Client: The target is Toxin: MKVHPSALKHGVSQEDAAQAADWPQWIEPLDDEDDWPHRQLRLGFDTNARLLETVVLVFESGAELVIHAMPARKQFWELLP

The starting antibody Fv, numbered sequentially along each chain, is: VH: QVQLQESGPGLVKPSETLSLTCTVSGFSVSRYNDHWVRQAPGKGLEWLGVIDTGEIPYYNTPFTSRLTISVDTSKNQFSLKLSSVTAADTAVYYCAREDVITLGHWGQGTLVTVSS VL: EIVLTQSPDFQSVTPKEKVTITCRASQSVEDFLHWYQQKPDQSPKLLIKHASTLQSGIPSRFSGSGSGTDFTLTINSLEAEDAATYYCQQWYSGLWTFGQGTKLEIK

This is the structural model for those sequences.
């Protein structure tokens, strides 16, 4: 999983952002499907078992890029099974 | 339909605070990154800052000490405050929504003049 | 800080001709380089995203190319309505910056 430098502005490391995005517990599309790339909200755990929210760009080729990562806000914990 | 509209005073005195609000419709302000961009008369576009979906603002370097961007999710609005203005802050101010790391939707813009 | 330098600053062009505008980044932005058109007294409009992807609703005479530090916007058969100022914009370092702009006028 590639991680864009702008995803690190909330104090989440590149390693933790990549892990949470590669192994999501929840995926929610954020955009219409008319244009590429598409944004996905992903909820996943970092290397210390903390729940992160990440935003991942998915390109038409299937390539993925993390562009946002932060500790998951409480409202998103309710999306987990 | 996605719409953004800037509002606020068109005239601000030097040393005072410029305050603008962007009212949005057709989307929730909490689900998109929201930006402010300005353009001095006859000049190019200047990015001011963004507030992300986590309500964390990020400002262009020259403005870090003077600029505040905030969001009011109950009103579906986000706002700009620029303190200690001078004539150099006279510009058209635009709000814009970030669409997949691009500024795909823009407000009409509002001219703010800083003058005595 | 990434600085975007456009060339030319101004160009007077004839309808139906091919127009090329360049944008040079001071360091690599990969393909996170976008182009906007701004007509007089209007808000900017997104034309090209991610170096080469045409935004929905934009005429096919517009195209973009490049990656890394050198990017080009091309208008293959200029129309009178294309008289505008064109800006490149980057998002790579978490900072959003615009080039200084290129003004096109029709002869």
């Amino acid at each position: 999983m590639k991680v864009h430098p702008s995803a690190l502005k909330h104090g989440v490391s590149q390693e933790d952002a990549a892990q949470a995005a590669d192994w999501p517990q929840w995926i929610e599309p954020l955009d219409d499907e008319d244009d590429w790339p598409h944004r996905q909200l992903r909820l996943g755990f970092d290397t210390n078992a903390r729940l992160l929210e990440t935003v991942v760009l998915v390109f038409e080729s299937g390539a993925e890029l993390v562009i946002h990562a932060m500790p998951a806000r409480k409202q998103f914990w309710e999306l987990l099974p | 339909q996605v719409q953004l509209q800037e509002s606020g005073p068109g005239l601000v005195k030097p040393s005072e605070t410029l305050s603008l609000t962007c009212t949005v419709s057709g989307f929730s302000v909490s689900r998109y990154n929201d930006h402010w961009v300005r353009q001095a008369p006859g000049k190019g576009l200047e990015w001011l800052g963004v507030i992300d979906t986590g309500e964390i603002p990020y400002y262009n370097t020259p403005f870090t000490s003077r600029l505040t961007i905030s969001v009011d999710t109950s009103k579906n609005q986000f706002s700009l405050k620029l303190s200690s203005v001078t004539a150099a802050d006279t510009a058209v101010y635009y709000c814009a929504r970030e669409d997949v790391i691009t500024l795909g939707h823009w407000g009409q813009g509002t001219l703010v003049t800083v003058s005595s | 800080e990434i600085v975007l330098t456009q060339s030319p600053d101004f160009q007077s062009v004839t309808p139906k001709e091919k127009v090329t505008i360049t944008c040079r980044a001071s360091q690599s932005v990969e393909d996170f380089l976008h182009w906007y058109q701004q007509k007089p007294d209007q808000s900017p409009k997104l034309l090209i995203k991610h170096a080469s992807t045409l935004q929905s609703g934009i005429p096919s005479r517009f195209s973009g190319s490049g990656s890394g530090t050198d990017f080009t916007l091309t208008i293959n058969s200029l129309e009178a309505e294309d008289a505008a100022t064109y800006y490149c914009q980057q998002w790579y370092s978490g900072l959003w910056t615009f080039g200084q702009g290129t003004k096109l006028e029709i002869k």

Consultant: All structures and binding outcomes here are predictions, with no affinity measurements behind them.

Client: Light-chain Phe32 rests against target Leu65. In your opinion, does Phe32→Trp push affinity up or down?

Consultant: Neither, the predictions suggest. Trp keeps that contact, so either ring seems to serve, although heavy-chain Asp52 loses its salt bridge to target Lys9. The baseline stays.

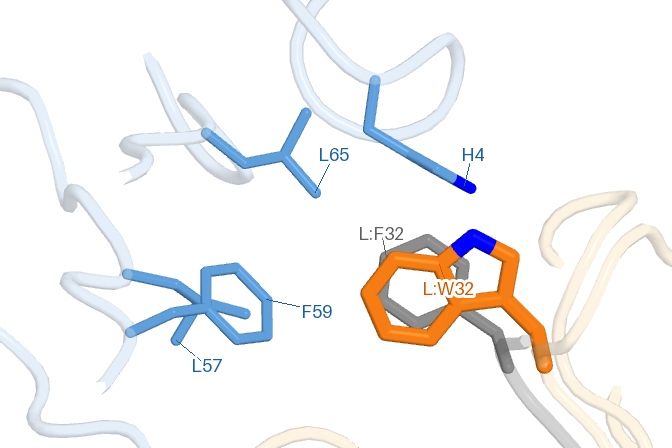
Light-chain Phe32→Trp is shown with the old side chain gray, the new one orange, and target His4, Leu57, Phe59 and Leu65 blue. Here and below, any dashes link polar atoms that lie close in one sampled model; the description keeps to bonds found in a majority of the models.

Client: Heavy-chain Val100 touches target Pro37, Arg39 and Leu57, and heavy-chain Ile101 touches target Leu57 and Ile67. Would Val100→Phe/Ile101→Phe hurt the binder's grip?

Consultant: Yes, predicted binding weakens. The mutant cannot be placed reliably, so its contacts are unknown. The rings may be too bulky for this largely hydrophobic patch.

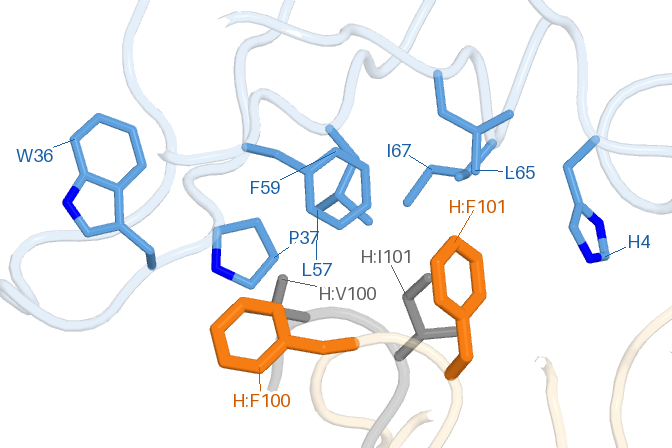
Heavy-chain Val100→Phe/Ile101→Phe is shown with target Pro37, Leu57, Phe59 and Ile67.

Client: Heavy-chain Asp52 pairs with target Lys9 and hydrogen-bonds to target His10, which heavy-chain Ile56 also touches. Does heavy-chain Asp52→Ala/Ile56→Leu, with light-chain Phe32→Val beside target Leu65, raise, lower or preserve binding?

Consultant: It lowers predicted binding. No trustworthy pose emerges. Losing the carboxylate is a plausible cause, but the substitutions cannot be separated.

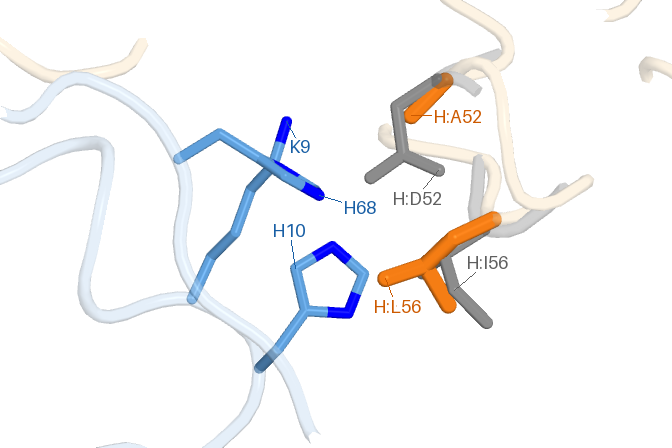
Heavy-chain Asp52→Ala/Ile56→Leu is laid onto the baseline pose beside target Lys9, His10 and His68.

Client: Light-chain Ser56 grazes target Asp35. Is binding better with Ser56→Ala?

Consultant: No, it is predicted to be about the same. Ala makes the same glancing contact, suggesting that the hydroxyl adds little here.

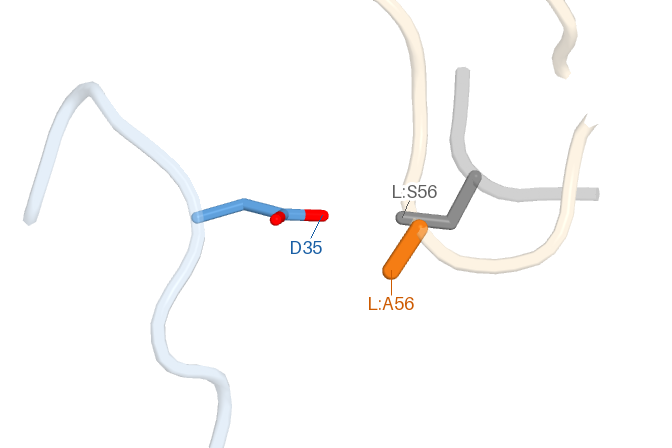
Light-chain Ser56→Ala is shown beside target Asp35.

Client: Heavy-chain Thr53 has a backbone hydrogen bond with target Arg73. Suppose Thr53→Ser were present. Would this be a poorer binder?

Consultant: No, it is modelled as about equally good. The bond persists, presumably because it doesn't need the methyl group. The starting design remains the baseline.

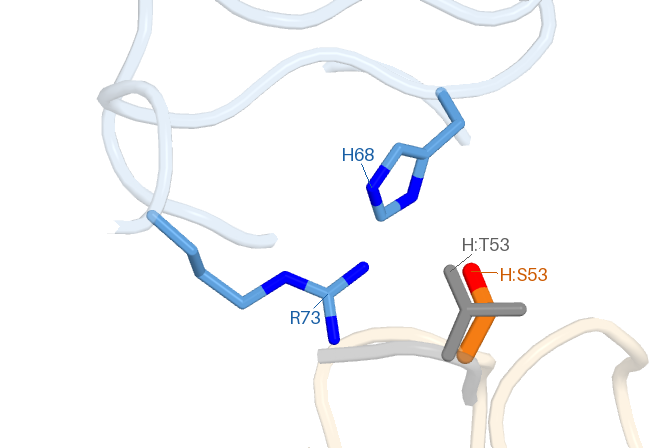
Heavy-chain Thr53→Ser is shown with target His68 and Arg73.

Client: Heavy-chain Tyr58 has no stable target contact, light-chain Phe32 meets target Leu65, and light-chain Gly94 skims target Ser6. Which way does heavy-chain Tyr58→Asp with light-chain Phe32→Tyr/Gly94→Leu push affinity?

Consultant: Far up, in the predictions, making this the baseline. Asp58 forms a salt bridge with target Lys9. Tyr32 keeps target Leu65 and hydrogen-bonds to Lys2, while Leu94 covers target Pro5, Ser6 and Lys9. Charge pairing and added burial probably outweigh losses elsewhere, including the bridge from heavy-chain Arg31 to target Glu28. No single substitution can take the credit.

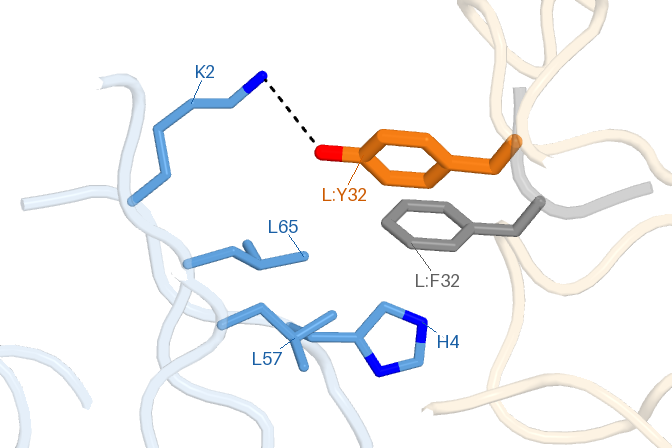
Light-chain Phe32→Tyr is shown with target Lys2, His4, Leu57 and Leu65.

Client: Heavy-chain Tyr32 leans on target Arg39, and light-chain Leu94 covers the patch you describe. Would heavy-chain Tyr32→Leu with light-chain Leu94→Tyr loosen the grip?

Consultant: Yes, binding is expected to weaken. Leu32 still meets target Arg39, but Tyr94 keeps only target Ser6, and heavy-chain Asp58 stops packing against target Lys9. A flat ring may fit that patch less well than leucine, though either substitution could contribute.

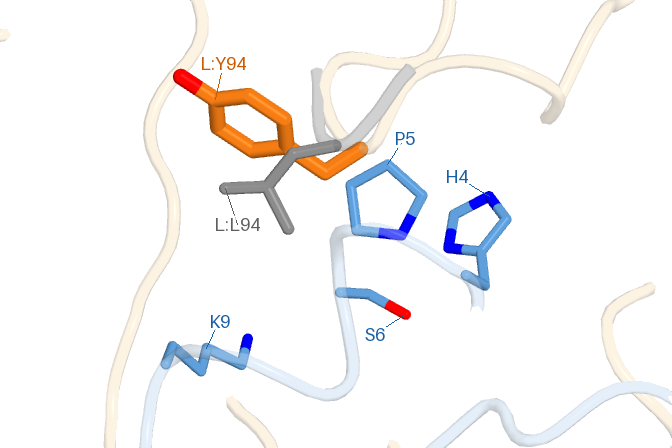
Light-chain Leu94→Tyr is shown with target His4, Pro5, Ser6 and Lys9.

Client: Heavy-chain Gly54 brushes target His10, His68, Met70 and Arg73. Light-chain Trp91 lies against target His4 and Leu65, with a backbone hydrogen bond to that histidine. Does heavy-chain Gly54→Phe with light-chain Trp91→Gly raise, lower or preserve binding?

Consultant: It lowers computed binding sharply. Phe54 presses on target His10, Met70 and Arg73, while Gly91 keeps only the backbone bond. Heavy-chain Ile56 and Asp58 lose their packing against target Lys9, so the new ring may disturb their loop, but this mutant alone cannot assign blame.

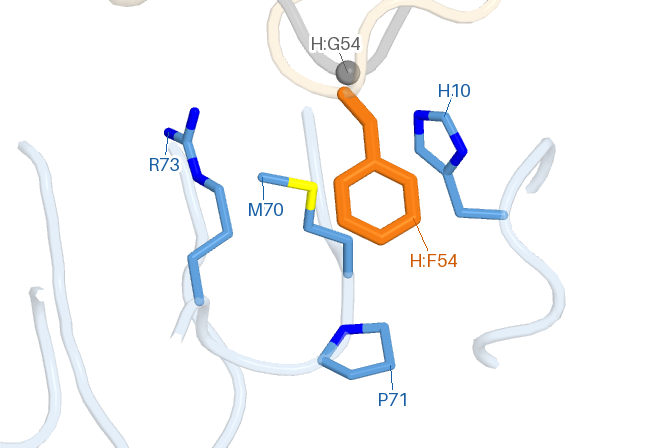
Heavy-chain Gly54→Phe is shown with target His10, Met70, Pro71 and Arg73.

Client: Heavy-chain Asp52 holds target Lys9 and His10. Light-chain Tyr32 contacts target Lys2 and Leu65, and light-chain Leu94 contacts target Pro5, Ser6 and Lys9. Is binding better with heavy-chain Asp52→Val and light-chain Tyr32→Trp/Leu94→Val?

Consultant: No, it is predicted to be far worse. Val52 loses the salt bridge and hydrogen bond. Trp32 meets target His4, Phe59 and Leu65 without bonding to Lys2, and Val94 retains only target Lys9. Light-chain salt bridges to target Lys2 and Asp35 also go. These polar losses probably outweigh the gains around heavy-chain Arg31.

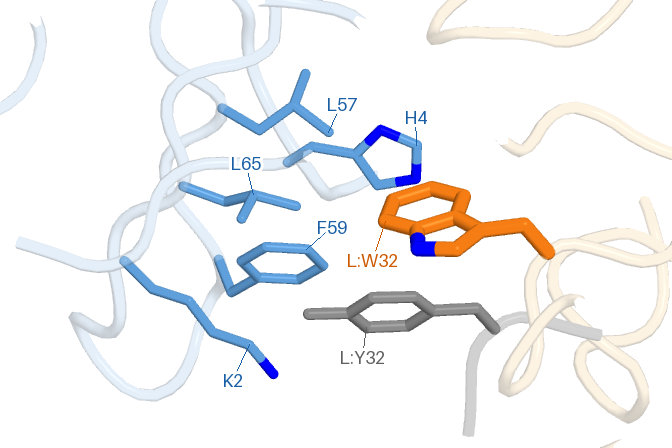
Light-chain Tyr32→Trp is shown with target Lys2, His4, Phe59 and Leu65.

Client: Heavy-chain Arg31 only grazes target Leu30 and Arg39, and heavy-chain Asp34 has no lasting target contact. Would Arg31→Gln/Asp34→Gly make a poorer binder?

Consultant: No, a better one by prediction, and it becomes the baseline. Gln31 just brushes target Arg39, Gly34 still makes no stable contact, and light-chain His50 regains target Pro37. Removing a positive charge near the target's arginine might help, but the contacts don't really explain the gain.

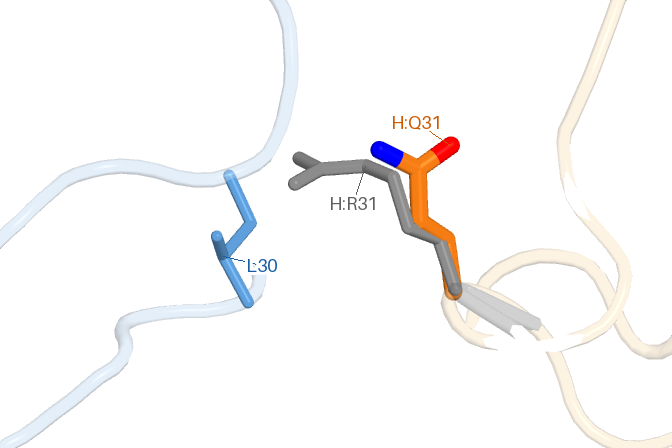
Heavy-chain Arg31→Gln is shown beside target Leu30.

Client: Light-chain Trp91 still lies against target His4 and Leu65. Does Trp91→Gly alone push affinity up or down?

Consultant: Up, as modelled, so it joins the baseline. The backbone bond to target His4 survives, while the ring's packing and the bond from light-chain Tyr32 to target Lys2 go. Heavy-chain Gln31, Tyr32 and Thr53 gain hydrogen bonds with target Arg39, Leu30 and His68, respectively. Removing bulk may let the heavy chain settle better. This points to heavy-chain Gly54→Phe as the earlier problem, although the baselines differ.

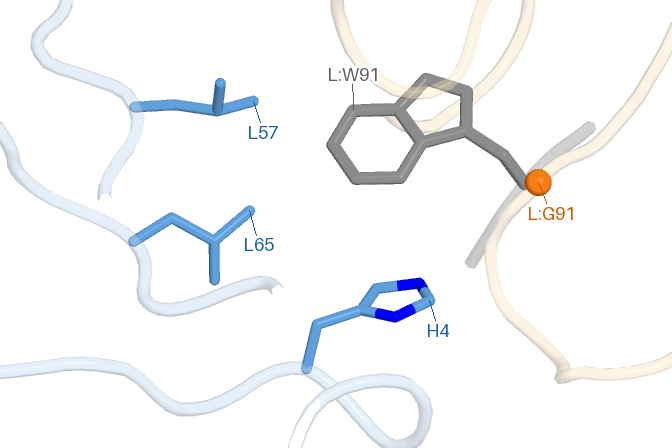
Light-chain Trp91→Gly is shown with target His4, Leu57 and Leu65.

Client: Heavy-chain Ile56 sits against target Lys9 and His10, with a backbone hydrogen bond to the lysine. Would Ile56→Phe hurt the grip?

Consultant: No, predicted binding holds steady. Phe keeps only the packing against target Lys9, but heavy-chain Asp52 now packs there too, perhaps compensating. The baseline keeps Ile.

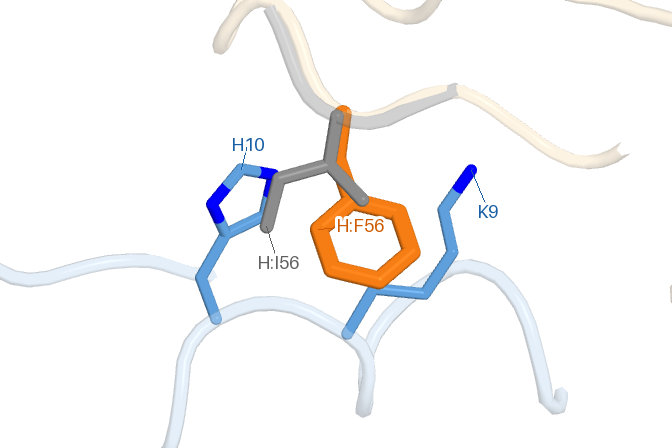
Heavy-chain Ile56→Phe is shown with target Lys9 and His10.

Client: Heavy-chain Thr53 hydrogen-bonds to target His68 and, through the backbone, Arg73. Does Thr53→Asn raise, lower or preserve binding?

Consultant: It preserves computed binding. Asn keeps both bonds and adds packing against the histidine, so another small polar residue apparently does the same job. Thr stays.

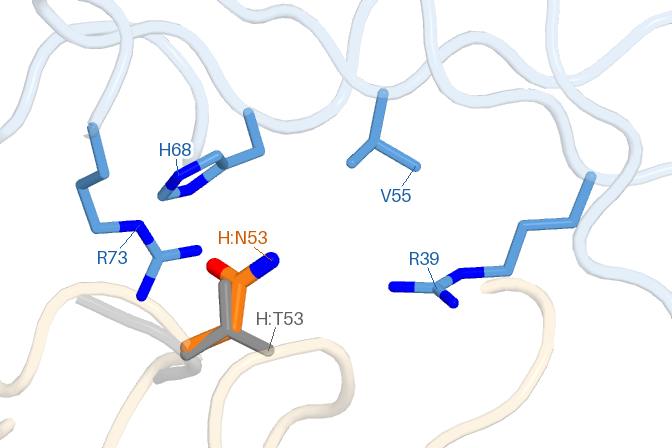
Heavy-chain Thr53→Asn is shown with target Arg39, Val55, His68 and Arg73.

Client: Light-chain Leu94 covers target Pro5, Ser6 and Lys9. Is binding better with Leu94→Arg?

Consultant: No, it is expected to be about the same. Arg retains target Pro5 and Lys9, its aliphatic stem probably standing in for leucine. The baseline is unchanged.

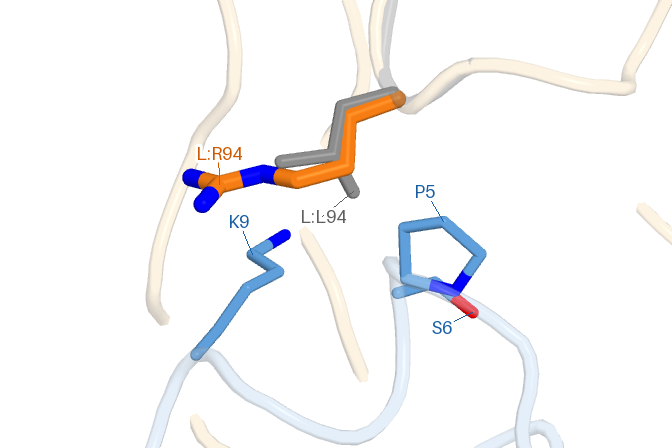
Light-chain Leu94→Arg is shown with target Pro5, Ser6 and Lys9.

Client: On the heavy chain, Thr53 bonds to target His68 and Arg73; Ile56 meets target Lys9 and His10; and Ile101 touches target His4, Leu57 and Ile67. Suppose Thr53→Ser/Ile56→Phe/Ile101→Phe were present. Would the binder be poorer?

Consultant: Yes, far poorer in the predictions. Ser53 loses target His68, Phe56 loses its backbone bond, and Phe101 trades target Leu57 for Leu65. Heavy-chain Arg97 and Asp99 lose their bonds to target Asp32 and Arg39. The first two substitutions are each tolerated alone, Ser53 on an earlier baseline, so crowding by Phe101 is the likeliest cause.

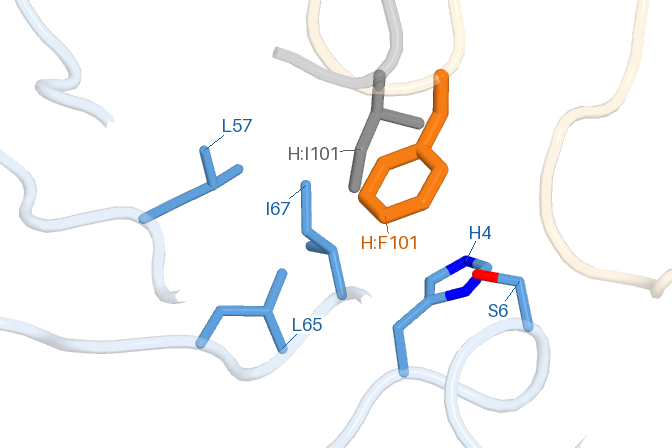
Heavy-chain Ile101→Phe is shown with target His4, Leu57, Leu65 and Ile67.

Client: Heavy-chain Thr53 has those same bonds, and heavy-chain Val100 rests on target Pro37 and Leu57. Does Thr53→Asp/Val100→Phe push affinity up or down?

Consultant: Far down, by prediction. Asp53 keeps both bonds, and Phe100 touches target Pro37, Arg39 and Leu57. However, heavy-chain Arg97 and Asp99 again lose their partners, and heavy-chain Ile101 leaves target Leu57. The ring probably displaces its own loop, CDR-H3, though the new charge could also matter.

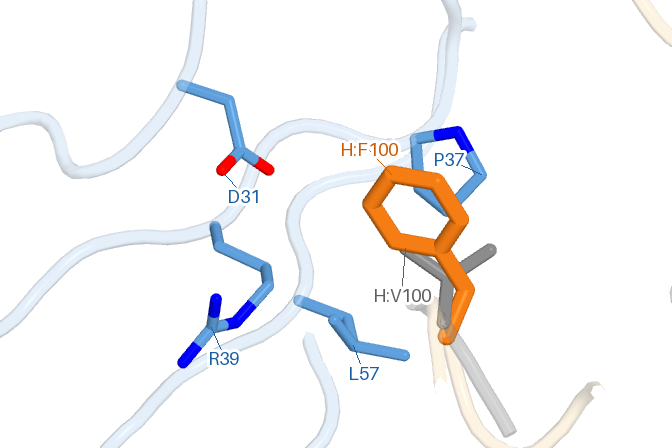
Heavy-chain Val100→Phe is shown with target Asp31, Pro37, Arg39 and Leu57.

Client: Heavy-chain Tyr32 leans on target Arg39 and bonds to the backbone of target Leu30. Heavy-chain Gly54 skims target His10, His68 and Met70, and light-chain Leu94 covers target Pro5, Ser6 and Lys9. Would heavy-chain Tyr32→Lys/Gly54→Leu with light-chain Leu94→Val hurt the grip?

Consultant: Yes, modelled binding weakens greatly. Lys32 hardly reaches target Asp31 and Pro37, Leu54 meets target Val55 and His68, and Val94 loses target Pro5. The binder shifts, breaking the bonds from heavy-chain Asp52 to target Lys9 and His10. Bulk at position 54 is again a suspect, though it is not isolated.

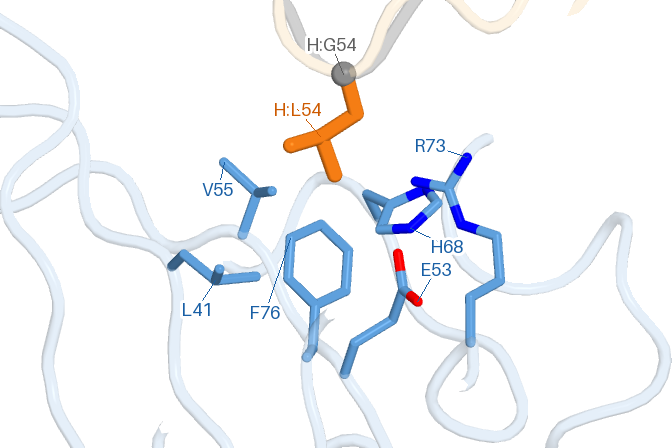
Heavy-chain Gly54→Leu is shown near target Val55, His68 and Arg73, with the baseline binder laid onto the new pose.

Client: Which design comes out best overall?

Consultant: The one with heavy-chain Arg31→Gln/Asp34→Gly/Tyr58→Asp and light-chain Phe32→Tyr/Trp91→Gly/Gly94→Leu. It is predicted to bind far better than the start, with a confidently modelled interface: VH: QVQLQESGPGLVKPSETLSLTCTVSGFSVSQYNGHWVRQAPGKGLEWLGVIDTGEIPDYNTPFTSRLTISVDTSKNQFSLKLSSVTAADTAVYYCAREDVITLGHWGQGTLVTVSS VL: EIVLTQSPDFQSVTPKEKVTITCRASQSVEDYLHWYQQKPDQSPKLLIKHASTLQSGIPSRFSGSGSGTDFTLTINSLEAEDAATYYCQQGYSLLWTFGQGTKLEIK

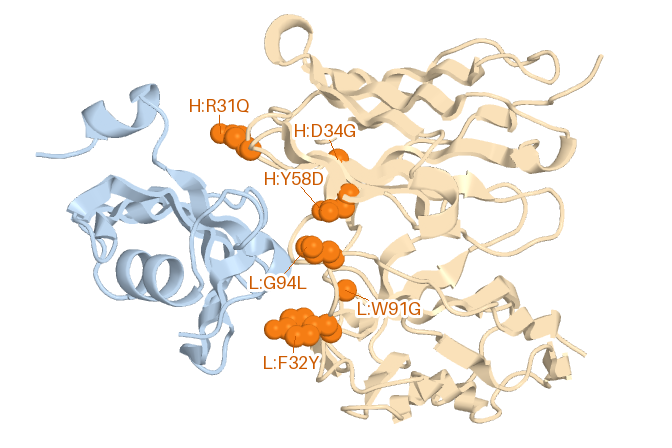
The final complex is shown with the target pale blue, the binder pale orange, and side chains that differ from the start as orange spheres.

Client: What does this target want from a binder?

Consultant: The predictions favor acidic heavy-chain Asp52 and Asp58 around target Lys9, with packing from Ile or Phe at heavy-chain 56 and Leu or Arg at light-chain 94. They favor compact, branched heavy-chain Val100 and Ile101 on the hydrophobic patch around target Leu57, a small polar residue at heavy-chain 53, an aromatic ring at light-chain 32 against target Leu65, and Gly over Trp at light-chain 91.

The best model also keeps heavy-chain Tyr32 against target Arg39, and salt bridges from heavy-chain Arg97 and light-chain Glu30 and Lys49 to target Asp32, Lys2 and Asp35, respectively.

The predictions disfavor mutants that remove heavy-chain Asp52, enlarge heavy-chain Gly54, or put Phe at heavy-chain 100 or 101, although that evidence all comes from combined substitutions. A larger side chain can gain contacts of its own while its neighbors lose theirs.